# Side-chain swaps in a nanobody against Nostoc KptA

The starting design is a 115-residue nanobody modelled against KptA, a putative RNA 2'-phosphotransferase from Nostoc, shown here as what may be a single domain.

Target: MSDSRLVKISKYLSKYLRHTPDAIGIKLAPSGWVAVDELLTACAKNKFPISRQKLEAVVESNEKQRFSFDSTGTLIRANQGHSIKVDLQVSAQ

Starting nanobody: QVQLVESGGGLVQAGGSLRLSCAASGFTISNAFLAWYRQAPGKEREWVAAISSYRGRTKYADSVKGRFTISRDNAKNTVYLQMNSLKPEDTAVYYCYVYDTTPYWGQGTQVTVSA

Folding the sequences together gives this model.
């Protein structure tokens, strides 16, 4: 079902946006942000392709709001749970 | 071959209107994230408006809210930007951005708003 695929995507993104971004070749900005196209390209190269539409579904449907797009929709980050050093200066919810 | 072709730019007096079009070929925009960006001389490219790919939600930069409307026509495979009440500050090259499986940028269309 679509819910189980969205859960898989959420767990995958949590791993790489919170813990080991370098393992798929992405670098987070100091604020935790990464470009969506950089992220999705890296995911596809790591044999876990994610469409933009599914990414948006994960972000919008996640009850714990684990991820955010920026106001433009071109940057994404995990909102909490990082094991790497980031500076989350964007206003808290 | 994937192409995005913007059109509809030009010179207009302040208070006027323009409608930008971005026609896509080589892929279908129906499930894509759609956006317009602009770049004024000497400035970085800035986001203007978007339609999300999930649920088709529209969003606008504060500087254009109430004046600009982003829309799409899936049958024509085209995204639009209706720009009303134009100001000299809106002068820029406007770029179409489309992202389904790979992001694509248009070549840009010049909009010049004279005082």
């Amino acid at each position: 079902m679509s819910d189980s695929r969205l859960v898989k995507i959420s767990k995958y993104l949590s791993k790489y946006l919170r813990h080991t971004p370098d393992a798929i070749g992405i670098k987070l900005a100091p604020s935790g942000w990464v470009a969506v196209d950089e992220l999705l390209t890296a995911c596809a190269k790591n044999k876990f392709p994610i469409s933009r539409q599914k990414l948006e579904a994960v972000v919008e449907s996640n009850e714990k709001q684990r991820f955010s797009f920026d106001s433009t929709g071109t940057l994404i980050r995990a909102n909490q749970g990082h094991s790497i050093k980031v500076d989350l200066q964007v206003s808290a919810q | 071959q994937v192409q995005l072709v913007e059109s509809g730019g030009g010179l207009v007096q302040a208070g006027g209107s323009l409608r930008l079009s971005c026609a896509a070929s080589g892929f279908t925009i129906s499930n894509a994230f759609l956006a317009w960006y602009r770049q004024a001389p000497g400035k970085e490219r800035e986001w203007v408006a978007a339609i999300s790919s999930y649920r088709g939600r529209t969003k606008y930069a504060d500087s254009v809210k109430g004046r600009f409307t982003i829309s799409r026509d899936n049958a024509k495979n085209t995204v639009y930007l209706q720009m009303n009440s134009l100001k000299p500050e809106d002068t820029a090259v406007y770029y179409c951005y489309v992202y389904d499986t790979t992001p694509y940028w248009g070549q840009g269309t010049q909009v010049t708003v004279s005082a």

Numbering is sequential along each chain, with no antibody scheme applied. CDR2 lies along a target helix: its Ser53 and Tyr54 hydrogen-bond to target Glu56, and its Arg55 and Arg57 form salt bridges with target Glu60. In CDR1, Asn31 meets target Gln53, and Phe33 meets target Arg52 and Gly73. Framework Trp47 rests on the target loop at Ser71 and Thr72, while CDR3 brings Tyr99 and Pro103 to the helix carrying target Asp37.

All structures and binding outcomes here are computed, not measured. Each round makes swaps in the incumbent, the best nanobody so far, and is compared with it.

## CDR2 charge and the aromatic contacts

In round 1, p.Arg55Asp underperforms by a wide margin in silico. Arg55 pairs with target Glu60, whereas the variant has no reliable placement. Aspartate would put like charges together, so repulsion is a plausible cause.

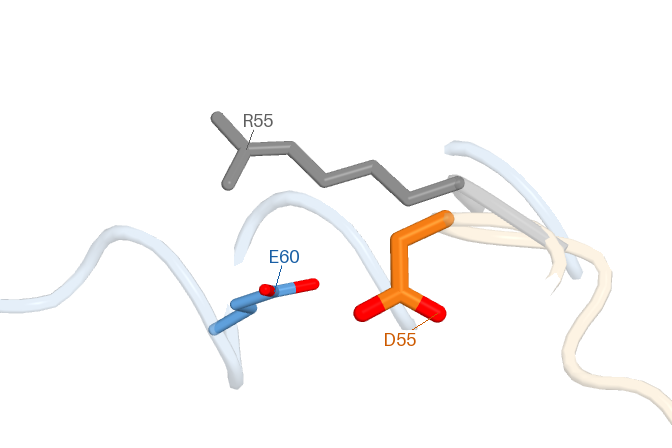
The p.Arg55Asp variant is laid onto the earlier pose near target Glu60, with the old side chain gray, the new one orange and target residues blue. These views use one predicted model apiece and draw its polar contacts as dashes; the description keeps to bonds found in a majority of the models.

Round 2, p.Phe33Tyr + p.Tyr99Phe, comes out ahead in the prediction and becomes the incumbent. Tyr33 keeps the contact with target Arg52, gives up Gly73 and hydrogen-bonds to the backbone of target Thr72. Phe99 stays against target Val36 and Asp37 and now reaches Leu40. A hydroxyl is thus added beside a polar partner and removed beside aliphatic ones, though the two effects cannot be separated.

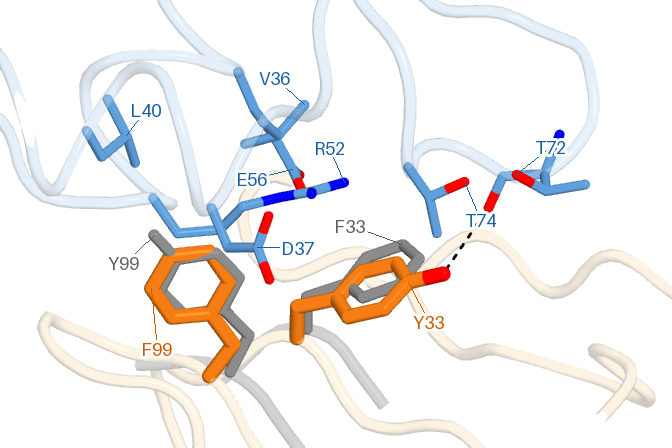
The swaps p.Phe33Tyr + p.Tyr99Phe are shown with target Val36, Asp37, Leu40, Arg52 and Thr72.

## The end of CDR3 and the start of CDR2

A large predicted loss follows p.Pro103Tyr in round 3. Pro103 only grazes target Asp37, and with tyrosine the complex cannot be placed with confidence. So light a contact does not explain the loss, although removing proline may loosen CDR3.

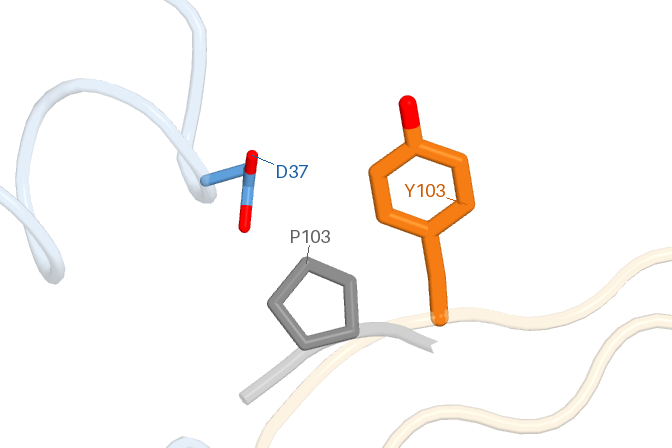
The swap p.Pro103Tyr is shown beside target Asp37.

Round 4 combines p.Ser52Thr + p.Pro103Tyr and also comes out behind in the prediction. The original residues brush target Glu56 and Asp37, respectively, and the variant's placement is uncertain. Since Tyr103 already loses alone, this says little about threonine.

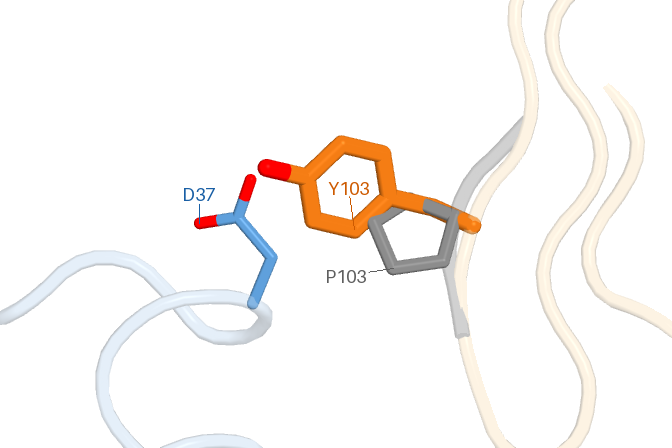
The variant carrying p.Pro103Tyr is overlaid on the earlier pose at target Asp37.

In round 5, p.Ser52Trp outperforms the incumbent in silico and is kept. Where serine scarcely reaches target Glu56, the indole lies against Glu56, Phe69 and Gly73. The large ring probably fills space left empty between the target's helix and its neighboring strand and loop.

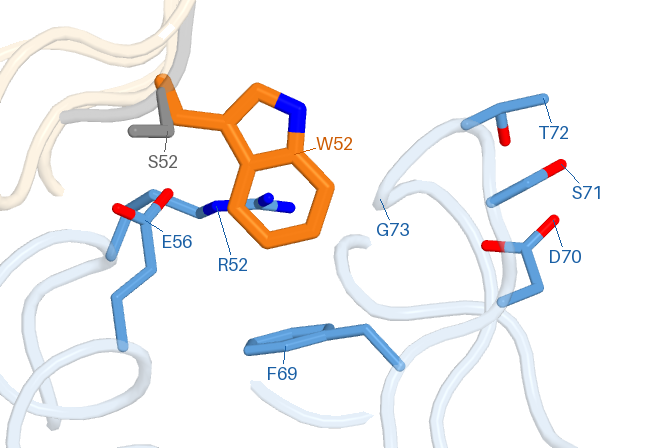
The swap p.Ser52Trp is shown with target Glu56 and the stretch from Phe69 to Gly73.

## CDR3 packing and the CDR2 helix contact

Round 6, p.Phe99Met + p.Thr101Val, gives a predicted gain, and both swaps are carried forward. Phe99 touches target Val36, Asp37, Leu40 and Arg52, of which Met99 retains Asp37 and Leu40. Val101 sits against target Ser51 as threonine does. Flexible methionine may fit the surface more comfortably, but the contacts do not account for the gain or assign it to either swap.

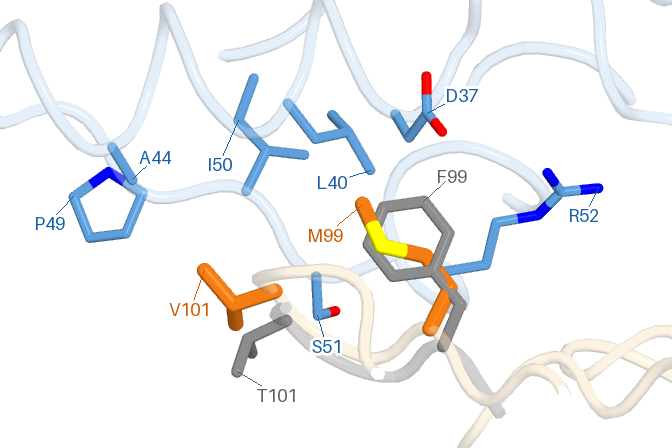
The swaps p.Phe99Met + p.Thr101Val are shown with target Asp37, Leu40, Ser51 and Arg52.

With p.Ser53Met, round 7 falls far behind in the prediction. Ser53 hydrogen-bonds to target Gln53 and Glu56 through both its backbone and its hydroxyl, and no dependable pose emerges for the variant. Methionine lacks that hydroxyl and is probably too long for such a close approach.

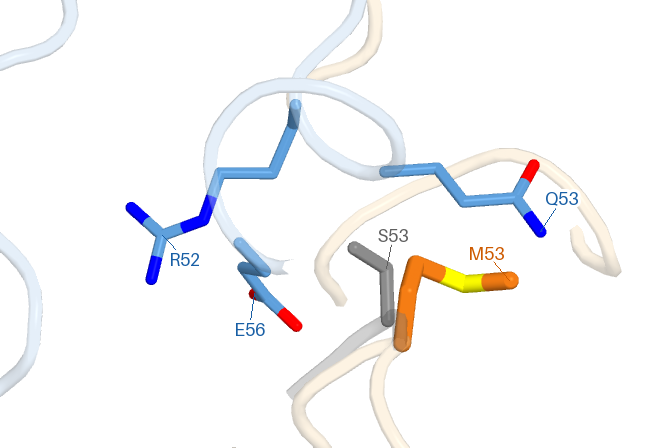
The swap p.Ser53Met is shown with target Arg52, Gln53 and Glu56.

Round 8, p.Val101Thr + p.Pro103Tyr, underperforms heavily in silico. The nanobody shifts, exchanging the contact between Val101 and target Ser51 for a backbone hydrogen bond between Thr101 and target Gln80. Tyr103 finds no lasting partner in place of target Asp37, and the binder's Asn31 and Ser53 lose hydrogen bonds to target Gln53.

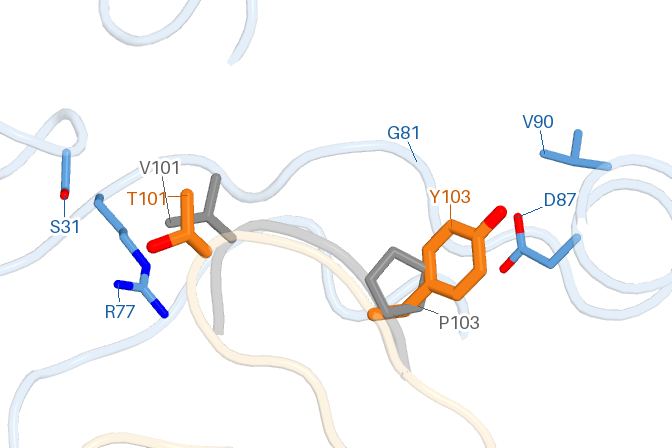
The swaps p.Val101Thr + p.Pro103Tyr are shown with the old binder laid onto the new pose, near target Ser31, Arg77, Gly81, Asp87 and Val90.

## The CDR2 tip and the core of the interface

In round 9, p.Arg55Gly is about level in the prediction, so the incumbent stays. Glycine gives up the salt bridge and packing with target Glu60, while elsewhere Met99 picks up target Arg52 and Ser53 loses a backbone bond to target Gln53. The bridge appears dispensable, which suggests that round 1 suffers mainly from the added negative charge.

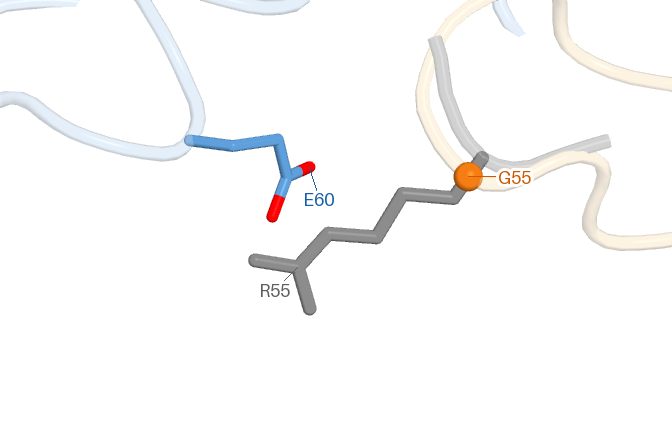
The swap p.Arg55Gly is shown beside target Glu60.

Round 10, p.Tyr54Arg + p.Tyr97Asp, brings a large predicted loss. Tyr54 covers target Glu56, Ala57 and Glu60, and Tyr97 in CDR3 just reaches target Asp37. The variant has no trustworthy pose. Losing the ring's flat surface or placing an acid near target Asp37 could each be responsible.

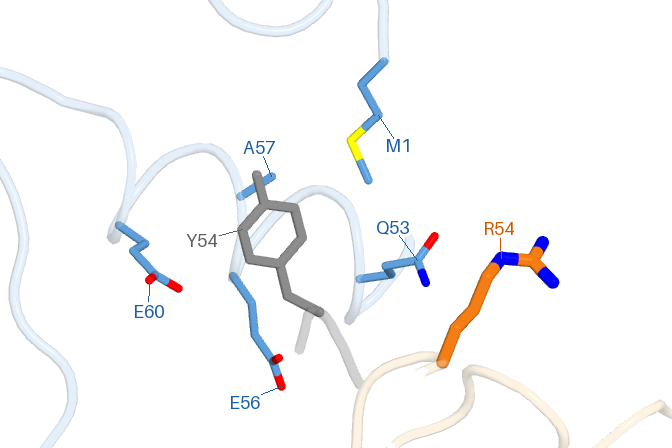
The variant carrying p.Tyr54Arg is superposed on the earlier pose, with target Gln53, Glu56, Ala57 and Glu60.

In round 11, p.Tyr33Asn + p.Asp100Asn comes out far behind in the prediction. Tyr33 spans target Arg52 and Thr72, and Asp100 shares a backbone hydrogen bond with that arginine, but the variant's position is unresolved. Asparagine is probably too short to replace the tyrosine, and neutralizing Asp100 may also weaken attraction to the arginine.

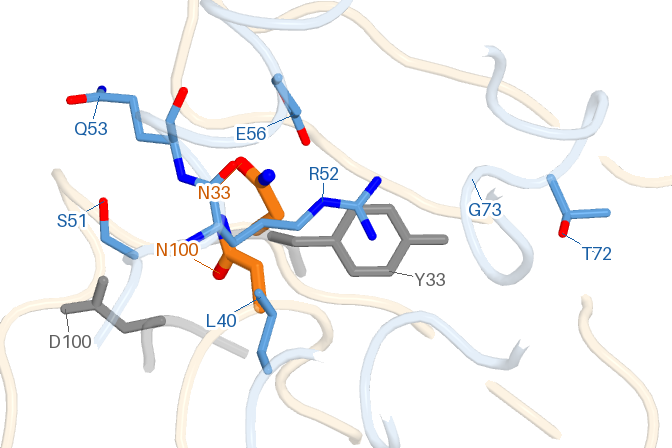
The p.Tyr33Asn + p.Asp100Asn variant is laid onto the earlier pose around target Arg52, Glu56 and Thr72.

Round 12, the reversion p.Trp52Ser, underperforms in silico. Packing against target Glu56, Phe69, Thr72 and Gly73 dwindles to a faint touch on Glu56. This mirrors round 5 and supports a preference for bulk at this position.

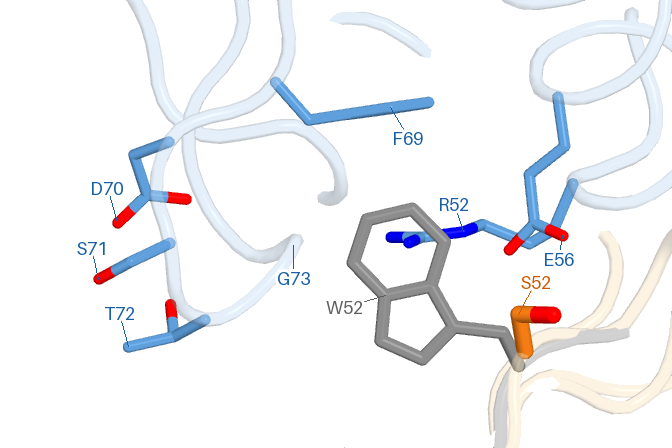
The swap p.Trp52Ser is shown with target Glu56, Phe69, Thr72 and Gly73.

## CDR1 and the base of CDR3

The predicted loss is large for p.Asn31Tyr + p.Tyr33His in round 13. Tyr31 hardly meets target Gln53, to which asparagine hydrogen-bonds. His33 keeps its packing on target Arg52 and adds a hydrogen bond there, but loses the bond to target Thr72, a residue that Trp52 also leaves. The new bond apparently cannot offset these losses.

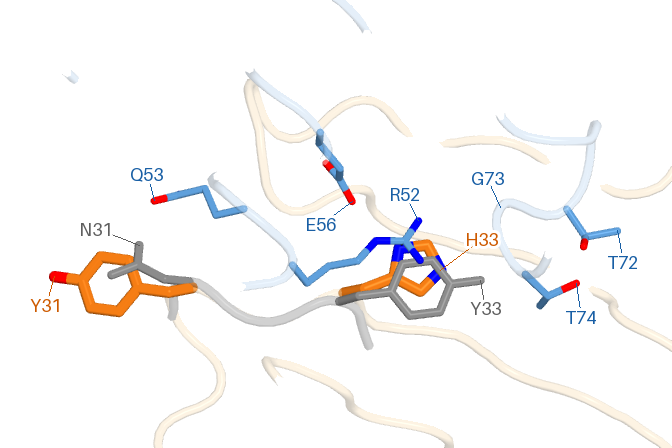
The swaps p.Asn31Tyr + p.Tyr33His are shown with target Arg52, Gln53 and Thr72.

In round 14, p.Tyr97Gln comes out behind in the prediction. Either side chain only skims target Asp37, so the changes lie elsewhere. Asn31 leaves target Gln53 and Tyr33 loses its bond to target Thr72, although Trp47, Tyr54 and Met99 gain contacts. Tyr97 may therefore help indirectly, by supporting the arrangement of the loops.

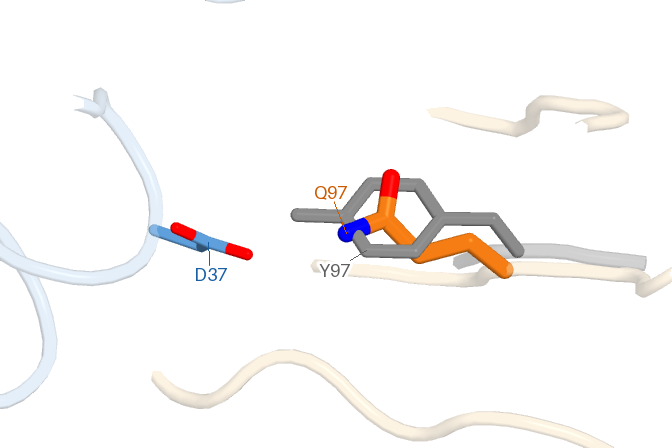
The swap p.Tyr97Gln is shown beside target Asp37.

## The interface edges and the aromatic contacts

Round 15, p.Arg57Thr + p.Val101Thr + p.Pro103Tyr, outperforms in silico and becomes the incumbent. Thr57 drops arginine's marginal contact with target Glu60, while Thr101 and Tyr103 keep their predecessors' partners, target Ser51 and Asp37. Tyr97 now hydrogen-bonds to target Asp37, Met99 trades that residue for target Val36, and Tyr54 adds target Gln53.

This variant differs from that of round 8 only by p.Arg57Thr, so that swap reverses the outcome in this background. Its own contacts do not show why, and it is never tested alone.

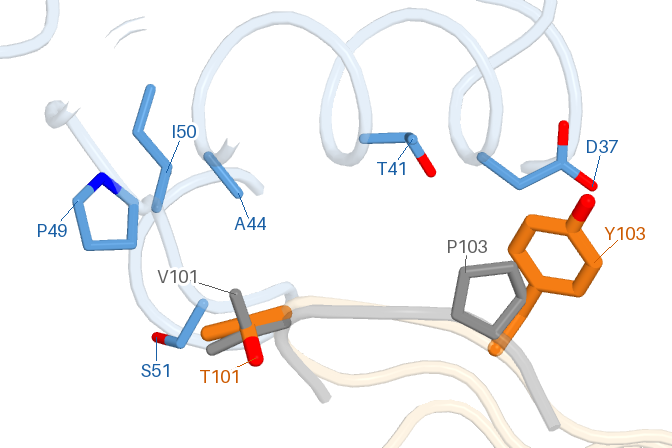
The swaps p.Val101Thr + p.Pro103Tyr are shown with target Asp37, Thr41 and Ser51.

Round 16, p.Tyr54Pro + p.Tyr97Thr, underperforms severely in silico and yields no credible placement. Tyr54 lies across target Gln53, Glu56, Ala57 and Glu60, with a backbone hydrogen bond to Glu56. Proline lacks both the aromatic face and a backbone NH, and threonine is probably too short to keep Tyr97's bond to target Asp37. Either change could matter.

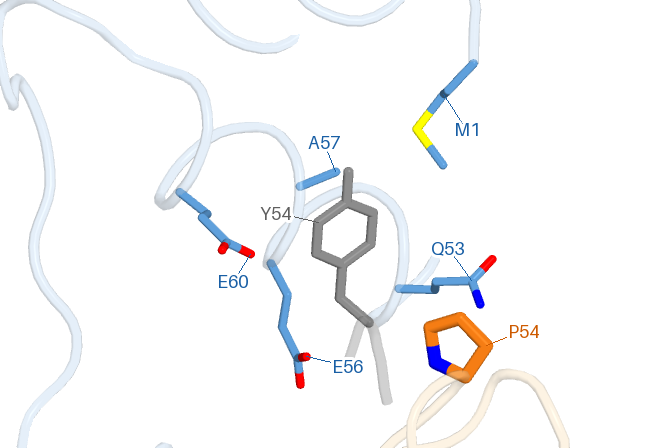
The variant carrying p.Tyr54Pro is overlaid on the earlier pose, with target Gln53, Glu56, Ala57 and Glu60.

In round 17, p.Tyr33Glu + p.Tyr54Ile produces a large predicted loss, again with an uncertain pose. The swaps remove one ring from target Arg52, Thr72 and Thr74 and another from the helix around target Glu56. A charge complementary to the arginine and a branched hydrophobe apparently cannot stand in for this pair.

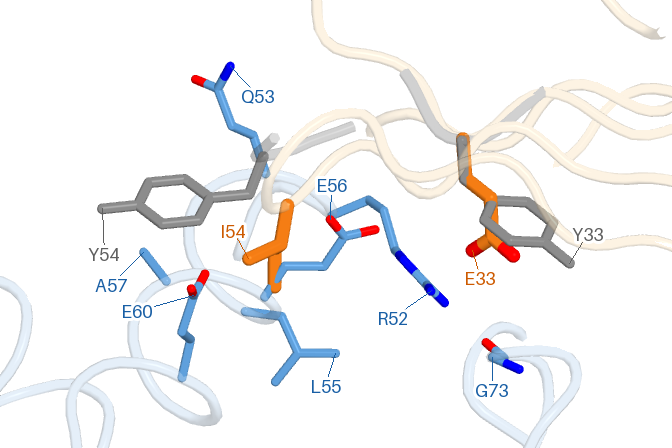
The p.Tyr33Glu + p.Tyr54Ile variant is laid onto the earlier pose near target Arg52, Gln53, Glu56 and Glu60.

## The resulting interface

The round 15 design is the best overall, with a confidently modelled interface and a large predicted gain over the start. Its net changes are p.Phe33Tyr + p.Ser52Trp + p.Arg57Thr + p.Tyr99Met + p.Pro103Tyr.

Final nanobody: QVQLVESGGGLVQAGGSLRLSCAASGFTISNAYLAWYRQAPGKEREWVAAIWSYRGTTKYADSVKGRFTISRDNAKNTVYLQMNSLKPEDTAVYYCYVMDTTYYWGQGTQVTVSA

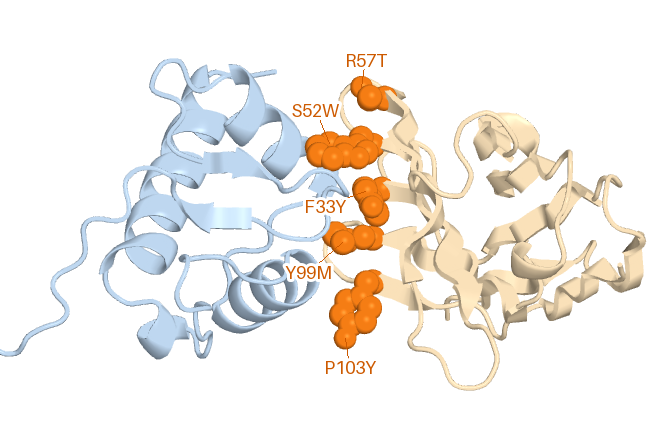
The whole final complex is shown with the target pale blue, the binder pale orange and side chains that differ from the start as orange spheres.

The predictions favor a binder whose CDR2 closely covers the target helix from Gln53 to Glu60. The clearest preferences are bulky Trp52 against target Phe69 and the adjoining loop, and small, hydrogen-bonding Ser53. The binder's Tyr54 along the helix, Tyr33 between target Arg52 and Thr72, and Asn31 at target Gln53 are also favored, although that evidence comes from combined swaps.

In CDR3, the favored arrangement puts hydrophobic Met99 on target Val36 and Leu40, Tyr97 at target Asp37, and the Asp100 backbone against target Arg52. Tyr103 comes out ahead only in the design that also carries Thr57. Salt bridges to target Glu60 appear optional. The predictions argue against an acid at binder position 55, a long side chain at 53, a small one at 52, and giving up the tyrosines at 33, 54 and 97.